Student: The target is a DUF2300 domain-containing protein from Pseudomonas: MSRPLTWLVLCFLPLLATAEEAPLRLAWKTAGGYELVQLNTTQVLSREPLPADLQTPLGSLWKLFVYAWLVDTDQQEPAYDCHGQDHEEVYCCTPGGNIARDAALVRSCGLYFDPKRLSLDAGRWRDYWQARQAPAWLQSLDHLQPQTRVPVAQLLEALRTLPAQDAARR

The starting nanobody, numbered sequentially along its chain, is: DVQLVESGGGVVQPGGSLRLSCVASGYTSSLFLMGWYRQAPGKEREKVAHIFASGSTDYADSAKGRFTISRDESKNTVYLQMNSLRPEDTAAYYCRANSVRPFLRYWGQGTLVTVSS

The two are predicted to dock like this:
Amino acid sequence: MSRPLTWLVLCFLPLLATAEEAPLRLAWKTAGGYELVQLNTTQVLSREPLPADLQTPLGSLWKLFVYAWLVDTDQQEPAYDCHGQDHEEVYCCTPGGNIARDAALVRSCGLYFDPKRLSLDAGRWRDYWQARQAPAWLQSLDHLQPQTRVPVAQLLEALRTLPAQDAARR
Amino acid sequence: DVQLVESGGGVVQPGGSLRLSCVASGYTSSLFLMGWYRQAPGKEREKVAHIFASGSTDYADSAKGRFTISRDESKNTVYLQMNSLRPEDTAAYYCRANSVRPFLRYWGQGTLVTVSS
């Protein structure tokens, strides 16, 4: 009579083993530099210094760098007006509405932060990021795209040197 | 710390010209941007012009074609040459500087510009 309950408990062991074998890769700064850790639900599988050649797509993080520039240089860009003619407006607002800078960052509205819409000057962009000792890929507007692959260590350092969100603006 | 001192404000007739000066002192090597802002009575402070450490400039639409920002690095001084002045240019004008340290900003005390007949 107790076999059905015991059998049900054993059926979950394969799911736990599968979950424990689906590793997660994390990278962060330590006192000794950046580390790459691979782990599952029960244990650390590996720990090594973050390889200098490990790369990742920039993804949505390009908007955060544009946001920082807009706030720190006191730009007075217009809100983005939704007209229902761009599929990416789903991240922004409904047709007839608009979205302002802070909400656009929170919603990941890429149309708001488009360098052409904002009339970003390549020279001023370079000067700003160069003064902050940013990596070369951040000093160029041409590399400011989701598909741009960047060294993970350089991305983490650039993010670490950004100001806190609440200090940047309200 | 950085200190900013403006001068050159005054009363001028419409169509006239005026040159504002802003002298920076202190830890000025940390600055990547200097500029001018203005505030008319009852209005919010607004950008007029910026000059980056490289010499690149940026103007508000209301200033383009009439105002010129420039810098004398040997004197740590930024100028705003204002031409073809209009009554709506009447405001307190403030010098501003931005540090390479993000969001660290310095303000001068301001200088009054009055454009009236």
């Amino acid at each position: 009579m107790s076999r059905p309950l015991t059998w049900l408990v054993l059926c979950f062991l394969p799911l736990l083993a599968t979950a424990e074998e689906a590793p997660l890769r994390l990278a962060w700064k330590t006192a000794g530099g950046y580390e790459l850790v691979q782990l599952n639900t029960t244990q650390v599988l590996s720990r090594e210094p973050l390889p200098a050649d490990l790369q990742t797509p920039l993804g949505s993080l390009w908007k955060l760098f544009v946001y920082a520039w807009l706030v720190d240089t006191d730009q007075q860009e217009p809100a983005y007006d939704c007209h229902g003619q761009d599929h990416e407006e789903v991240y922004c607002c409904t047709p007839g509405g608009n979205i302002a800078r802070d909400a656009a960052l929170v919603r990941s509205c890429g149309l708001y932060f488009d360098p052409k819409r904002l009339s970003l000057d390549a020279g001023r962009w370079r000067d700003y990021w160069q003064a902050r000792q940013a990596p070369a890929w951040l000093q160029s507007l041409d590399h400011l795209q989701p598909q741009t692959r960047v060294p993970v260590a350089q991305l983490l350092e650039a993010l670490r040197t950004l100001p806190a969100q609440d200090a940047a603006r309200r | 710390d950085v200190q900013l001192v403006e001068s050159g404000g005054g009363v001028v007739q419409p169509g006239g010209s005026l040159r504002l000066s802003c002298v920076a002192s202190g830890y000025t090597s940390s600055l990547f941007l200097m500029g001018w802002y203005r505030q008319a009575p009852g209005k919010e402070r607004e950008k007029v012009a910026h000059i980056f450490a490289s010499g690149s400039t940026d103007y508000a639409d209301s200033a383009k074609g009439r105002f010129t920002i420039s810098r004398d690095e040997s004197k740590n001084t930024v100028y705003l040459q204002m031409n073809s002045l209009r009554p709506e240019d009447t405001a307190a004008y403030y010098c501003r500087a931005n540090s390479v340290r993000p969001f660290l900003r310095y303000w001068g005390q301001g200088t009054l510009v009055t454009v009236s007949s």

Tutor: All the structures and binding effects here come from computation, not measurement.

Student: What does S54G/S56T do?

Tutor: In CDR2, Ser54 hydrogen-bonds to the target's Asp127, which Ser56 only grazes. The variant comes out ahead in the prediction and becomes the current lead. Thr56 rests against target Gly123, Arg124 and Asp127, bonding to that aspartate through both backbone and side chain. Glycine may let the loop settle closer, though neither change is tested alone.

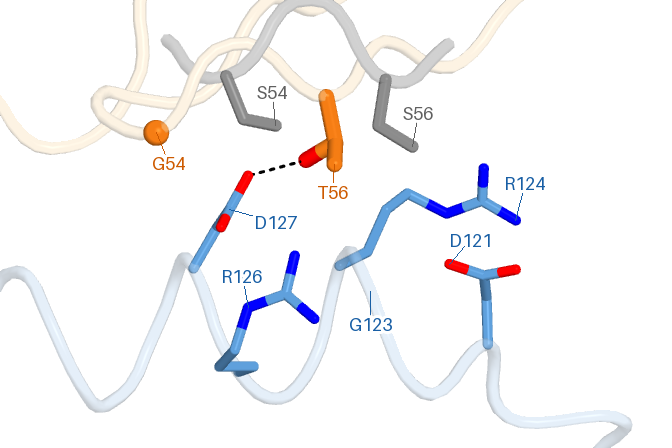
S54G/S56T near target Gly123, Arg124 and Asp127, with old side chains gray, new ones orange and target residues blue. In every panel, a dashed line is a polar contact in that particular model; the text counts only contacts that most of the models share.

Student: And R96K/N98R, in CDR3?

Tutor: Arg96 forms a salt bridge with target Asp74, and Asn98 bonds to the backbone of target Asp72. The modelled interaction is about the same, so the current lead stays. Both contacts survive, and Arg98 adds a salt bridge to Asp72, perhaps offset by the cost of shedding water.

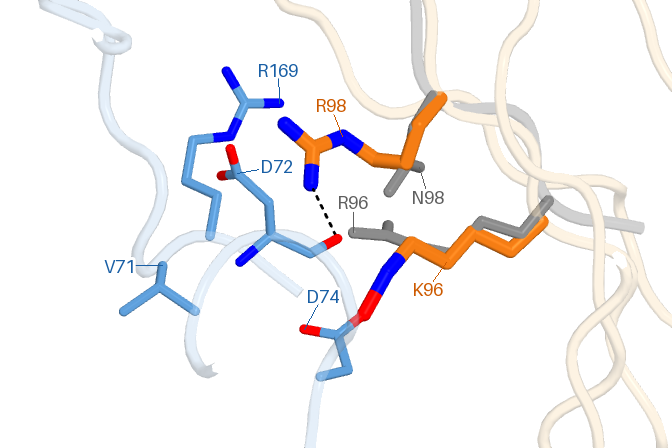
R96K/N98R beside target Asp72 and Asp74.

Student: What about G54A/P102Q?

Tutor: Gly54 lightly touches target Asp127, while Pro102 in CDR3 skims target Arg132 and Ala164. This variant is far less likely to bind, by the model, and has no reliable placement. Glycine and proline both shape backbones, so the loops may be disturbed.

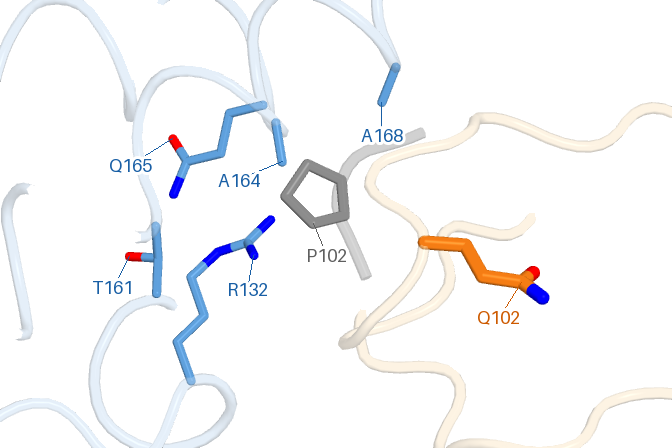
P102Q, laid onto the earlier design's pose, near target Arg132 and Ala164.

Student: How does D58H fare?

Tutor: Asp58 in CDR2 lies against target Arg124. The change is computed to be strongly unfavorable. No dependable complex emerges, but a small acid plausibly suits that positive neighbor better than a mostly neutral ring.

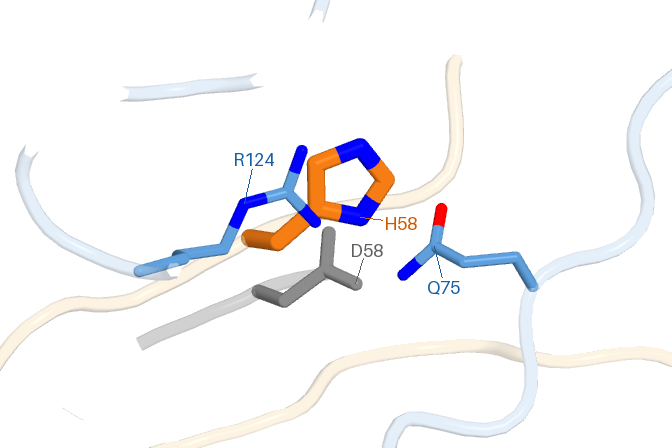
D58H with target Gln75 and Arg124.

Student: What happens with F32K/A53N?

Tutor: Phe32 in CDR1 contacts target Asp72 and Tyr128; Ala53 in CDR2 has no lasting partner. The prediction is roughly level, and the changes are not kept. Both new residues touch target Ala131 while binder Val100 loses it, so gains and losses may cancel.

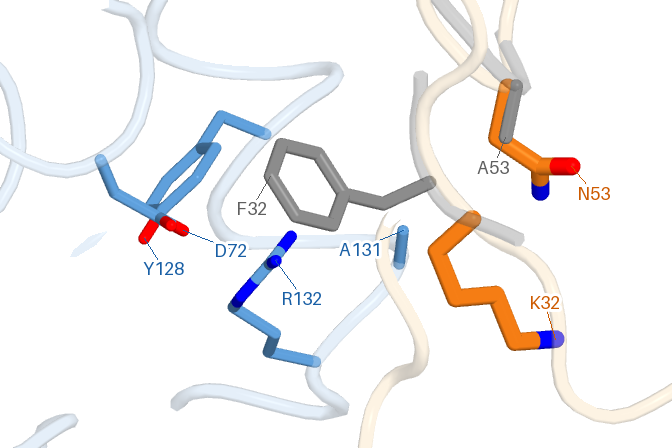
F32K/A53N near target Asp72, Tyr128 and Ala131.

Student: And N98A?

Tutor: Asn98 bonds to the target backbone at Asp72. The variant comes out behind in the prediction, with its placement uncertain. Alanine's side chain cannot donate the hydrogen bond that asparagine and arginine both offer, which may explain the loss.

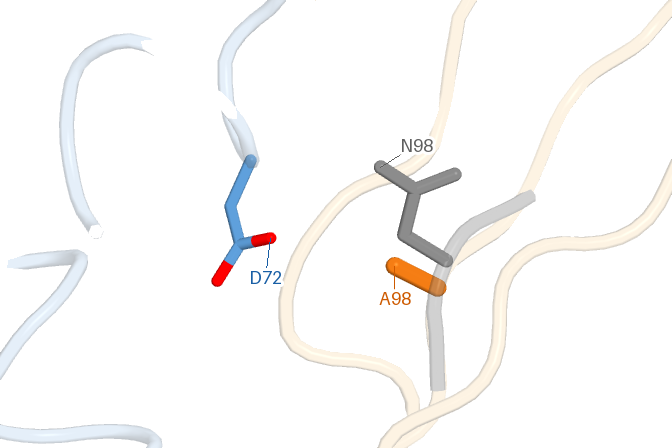
N98A beside target Asp72.

Student: What does F103P/R105N do?

Tutor: In CDR3, Phe103 leans on target Ala164, Ala167 and Ala168. Arg105 pairs with target Asp72 but sits near the target's positive Arg132. The modelled interaction gets stronger, making this the current lead. The binder shifts, and Asn105 bonds backbone to backbone with target Gln165 and Ala167, and also bonds to Asp166. Pro103 makes little contact. The new bonds or relief of charge repulsion could be responsible.

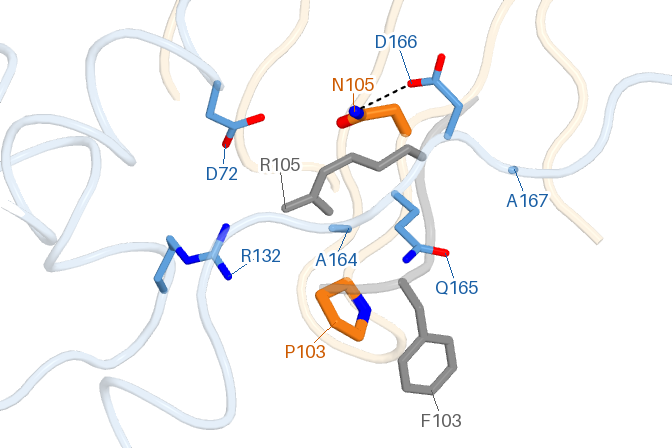
F103P/R105N, with the old binder laid onto the new pose, near target Arg132, Gln165 and Asp166.

Student: How about F32M?

Tutor: Phe32 now sits against target Tyr128, Ala131 and Arg132. The change is computed to be favorable and is carried forward. Methionine touches the same residues, so the contacts don't explain the gain; its flexibility may allow a closer fit.

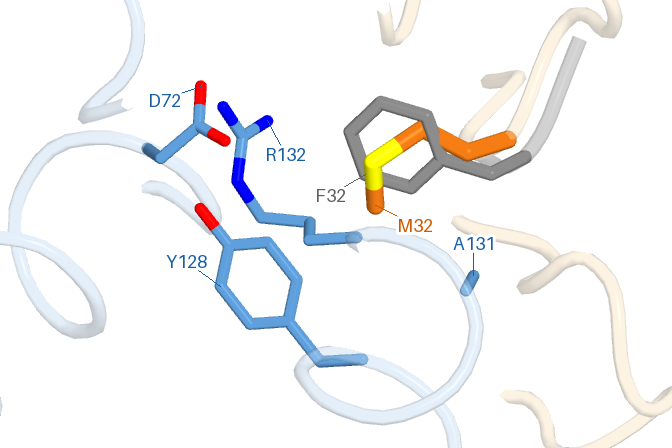
F32M against target Tyr128, Ala131 and Arg132.

Student: And R96K/P103L?

Tutor: Arg96 now pairs with target Asp72 and Asp74, while Pro103 touches target Pro163 and has a backbone bond with Ala164. The variant falls far behind in the prediction. Lys96 keeps only Asp74, Leu103 touches Ala164 without that bond, and binder Gly54 and Gly55 lose backbone bonds to target Asp127. Lysine was tolerated earlier, but alongside Arg98, so either change could be at fault.

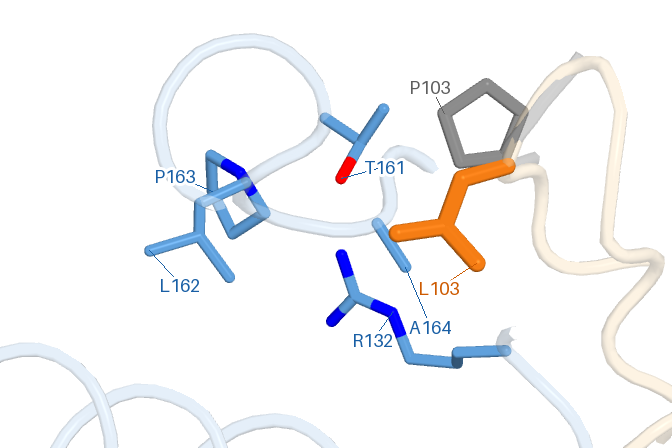
P103L near target Pro163 and Ala164.

Student: What comes of V100I/P103I?

Tutor: Val100 rests on target Arg132, and Pro103 meets target Pro163 and Ala164. Binding is much less likely, by the model, and no trustworthy pose appears. The larger, branched side chains may crowd or reshape CDR3.

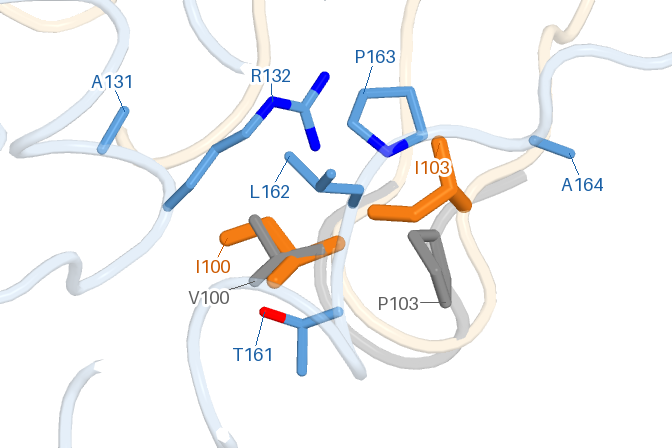
V100I/P103I near target Arg132, Pro163 and Ala164.

Student: What about M32Y/L33I, in CDR1?

Tutor: Met32 lies against target Tyr128, Ala131 and Arg132, and Leu33 only brushes target Asp72. The pair comes out ahead in the prediction and gives the new current lead. Tyr32 keeps that packing and hydrogen-bonds to Asp72 and Arg132, while Ile33 reaches Tyr128. A ring with a polar tip seems suited to this partly charged patch, though isoleucine may share the credit.

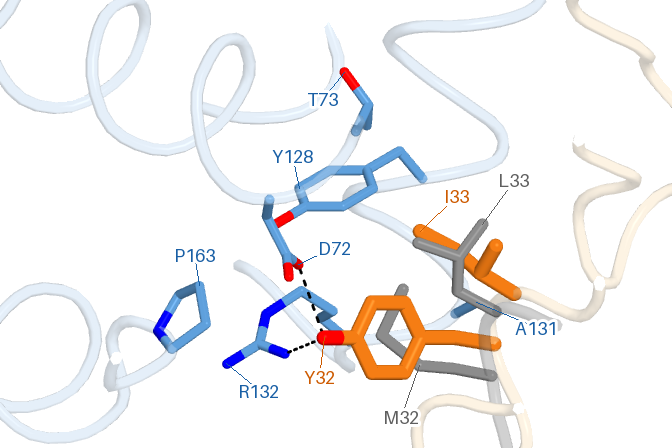
M32Y/L33I with target Asp72, Tyr128 and Arg132.

Student: And T56R/L104R?

Tutor: Thr56 touches target Arg124 and bonds to Asp127; Leu104 in CDR3 has no consistent contact. The modelled interaction gets much weaker. Arg56 forms a salt bridge with Asp127 but approaches target Arg126, and the binder's backbone bonds to Asp127 disappear. Repulsion and lost bonds probably outweigh the bridge, though Arg104 may also matter.

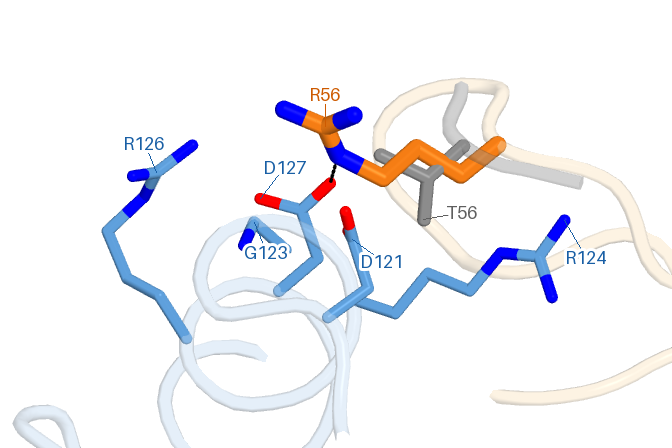
T56R near target Arg124, Arg126 and Asp127.

Student: What does D58E do?

Tutor: Asp58 now bonds to target Gln75 while touching Arg124. The change is computed to be highly unfavorable. Glu58 makes a salt bridge with Arg124 but loses Gln75, the binder shifts, and its Phe52 leaves target Arg124 and Asp127. Together with the histidine result, this suggests that fit matters here and negative charge is not enough.

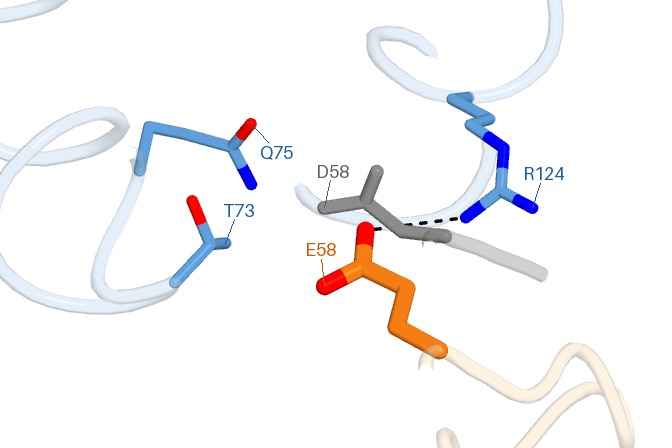
D58E beside target Gln75 and Arg124.

Student: How does H50F/G54A fare?

Tutor: In CDR2, His50 contacts target Thr73, and the Gly54 backbone bonds to target Asp127. The variant comes out far behind in the prediction. Phe50 still meets Thr73 and Ala54 touches Asp127, but binder positions 54 to 56 lose their backbone bonds to it. Both variants with Ala54 do badly, which suggests a need for glycine without isolating it.

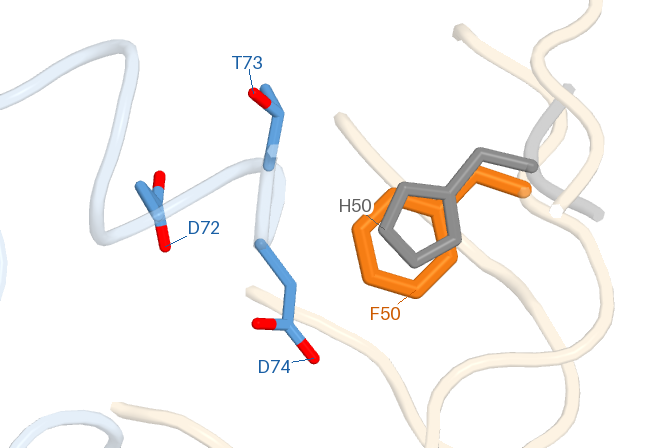
H50F near target Thr73.

Student: And M34V?

Tutor: Met34 in CDR1 makes no regular contact with the target. The variant is more likely to bind, by the model, and becomes the current lead. Val34 makes none either, so the contacts offer no explanation; an effect on the loop's support is possible.

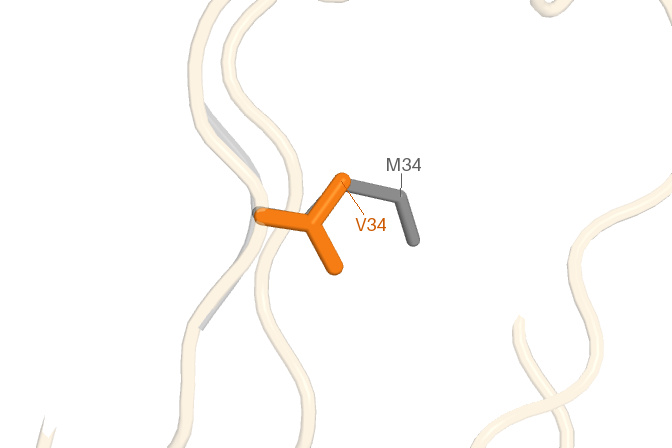
M34V, with no target residue close enough to be drawn.

Student: Which design is best overall?

Tutor: That one, which is far ahead of the start in the prediction. It carries F32Y/L33I/M34V/S54G/S56T/F103P/R105N: DVQLVESGGGVVQPGGSLRLSCVASGYTSSLYIVGWYRQAPGKEREKVAHIFAGGTTDYADSAKGRFTISRDESKNTVYLQMNSLRPEDTAAYYCRANSVRPPLNYWGQGTLVTVSS

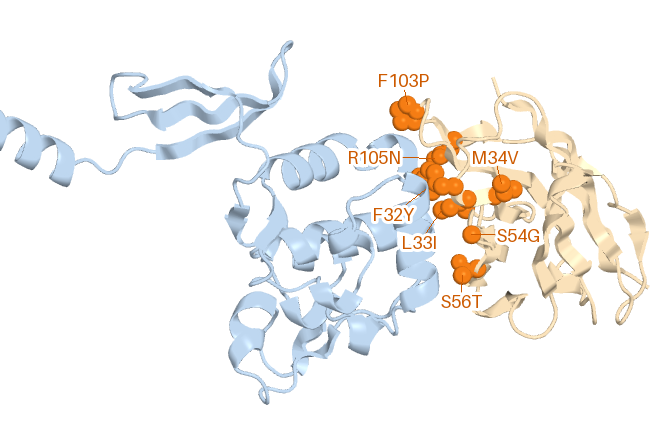
The final complex, with the target pale blue, the binder pale orange and side chains that differ from the start as orange spheres.

Student: So what does this target want from a binder?

Tutor: The predictions favor a compact CDR2 against the target helix bearing Arg124 and Asp127. Binder Gly54, Gly55 and Thr56 offer backbone bonds to Asp127, aromatic Phe52 packs broadly, and the short acid Asp58 meets target Gln75 and Arg124.

In CDR1, they favor a hydrogen-bonding ring at 32 and a branched hydrophobic residue at 33, both against target Tyr128, with valine at 34. Binder Tyr37 and positive Arg96 hold target Asp74, and Val100 rests on target Arg132. Binder Pro103 and Asn105 are favored as a pair, although neither is a steady contact in the final model.

They disfavor histidine or glutamate at 58 and alanine at 98. On the evidence of paired changes only, they also disfavor alanine at 54, arginine at 56, and leucine or isoleucine at 103. An extra salt bridge is not predicted to repay disturbing CDR2's fit.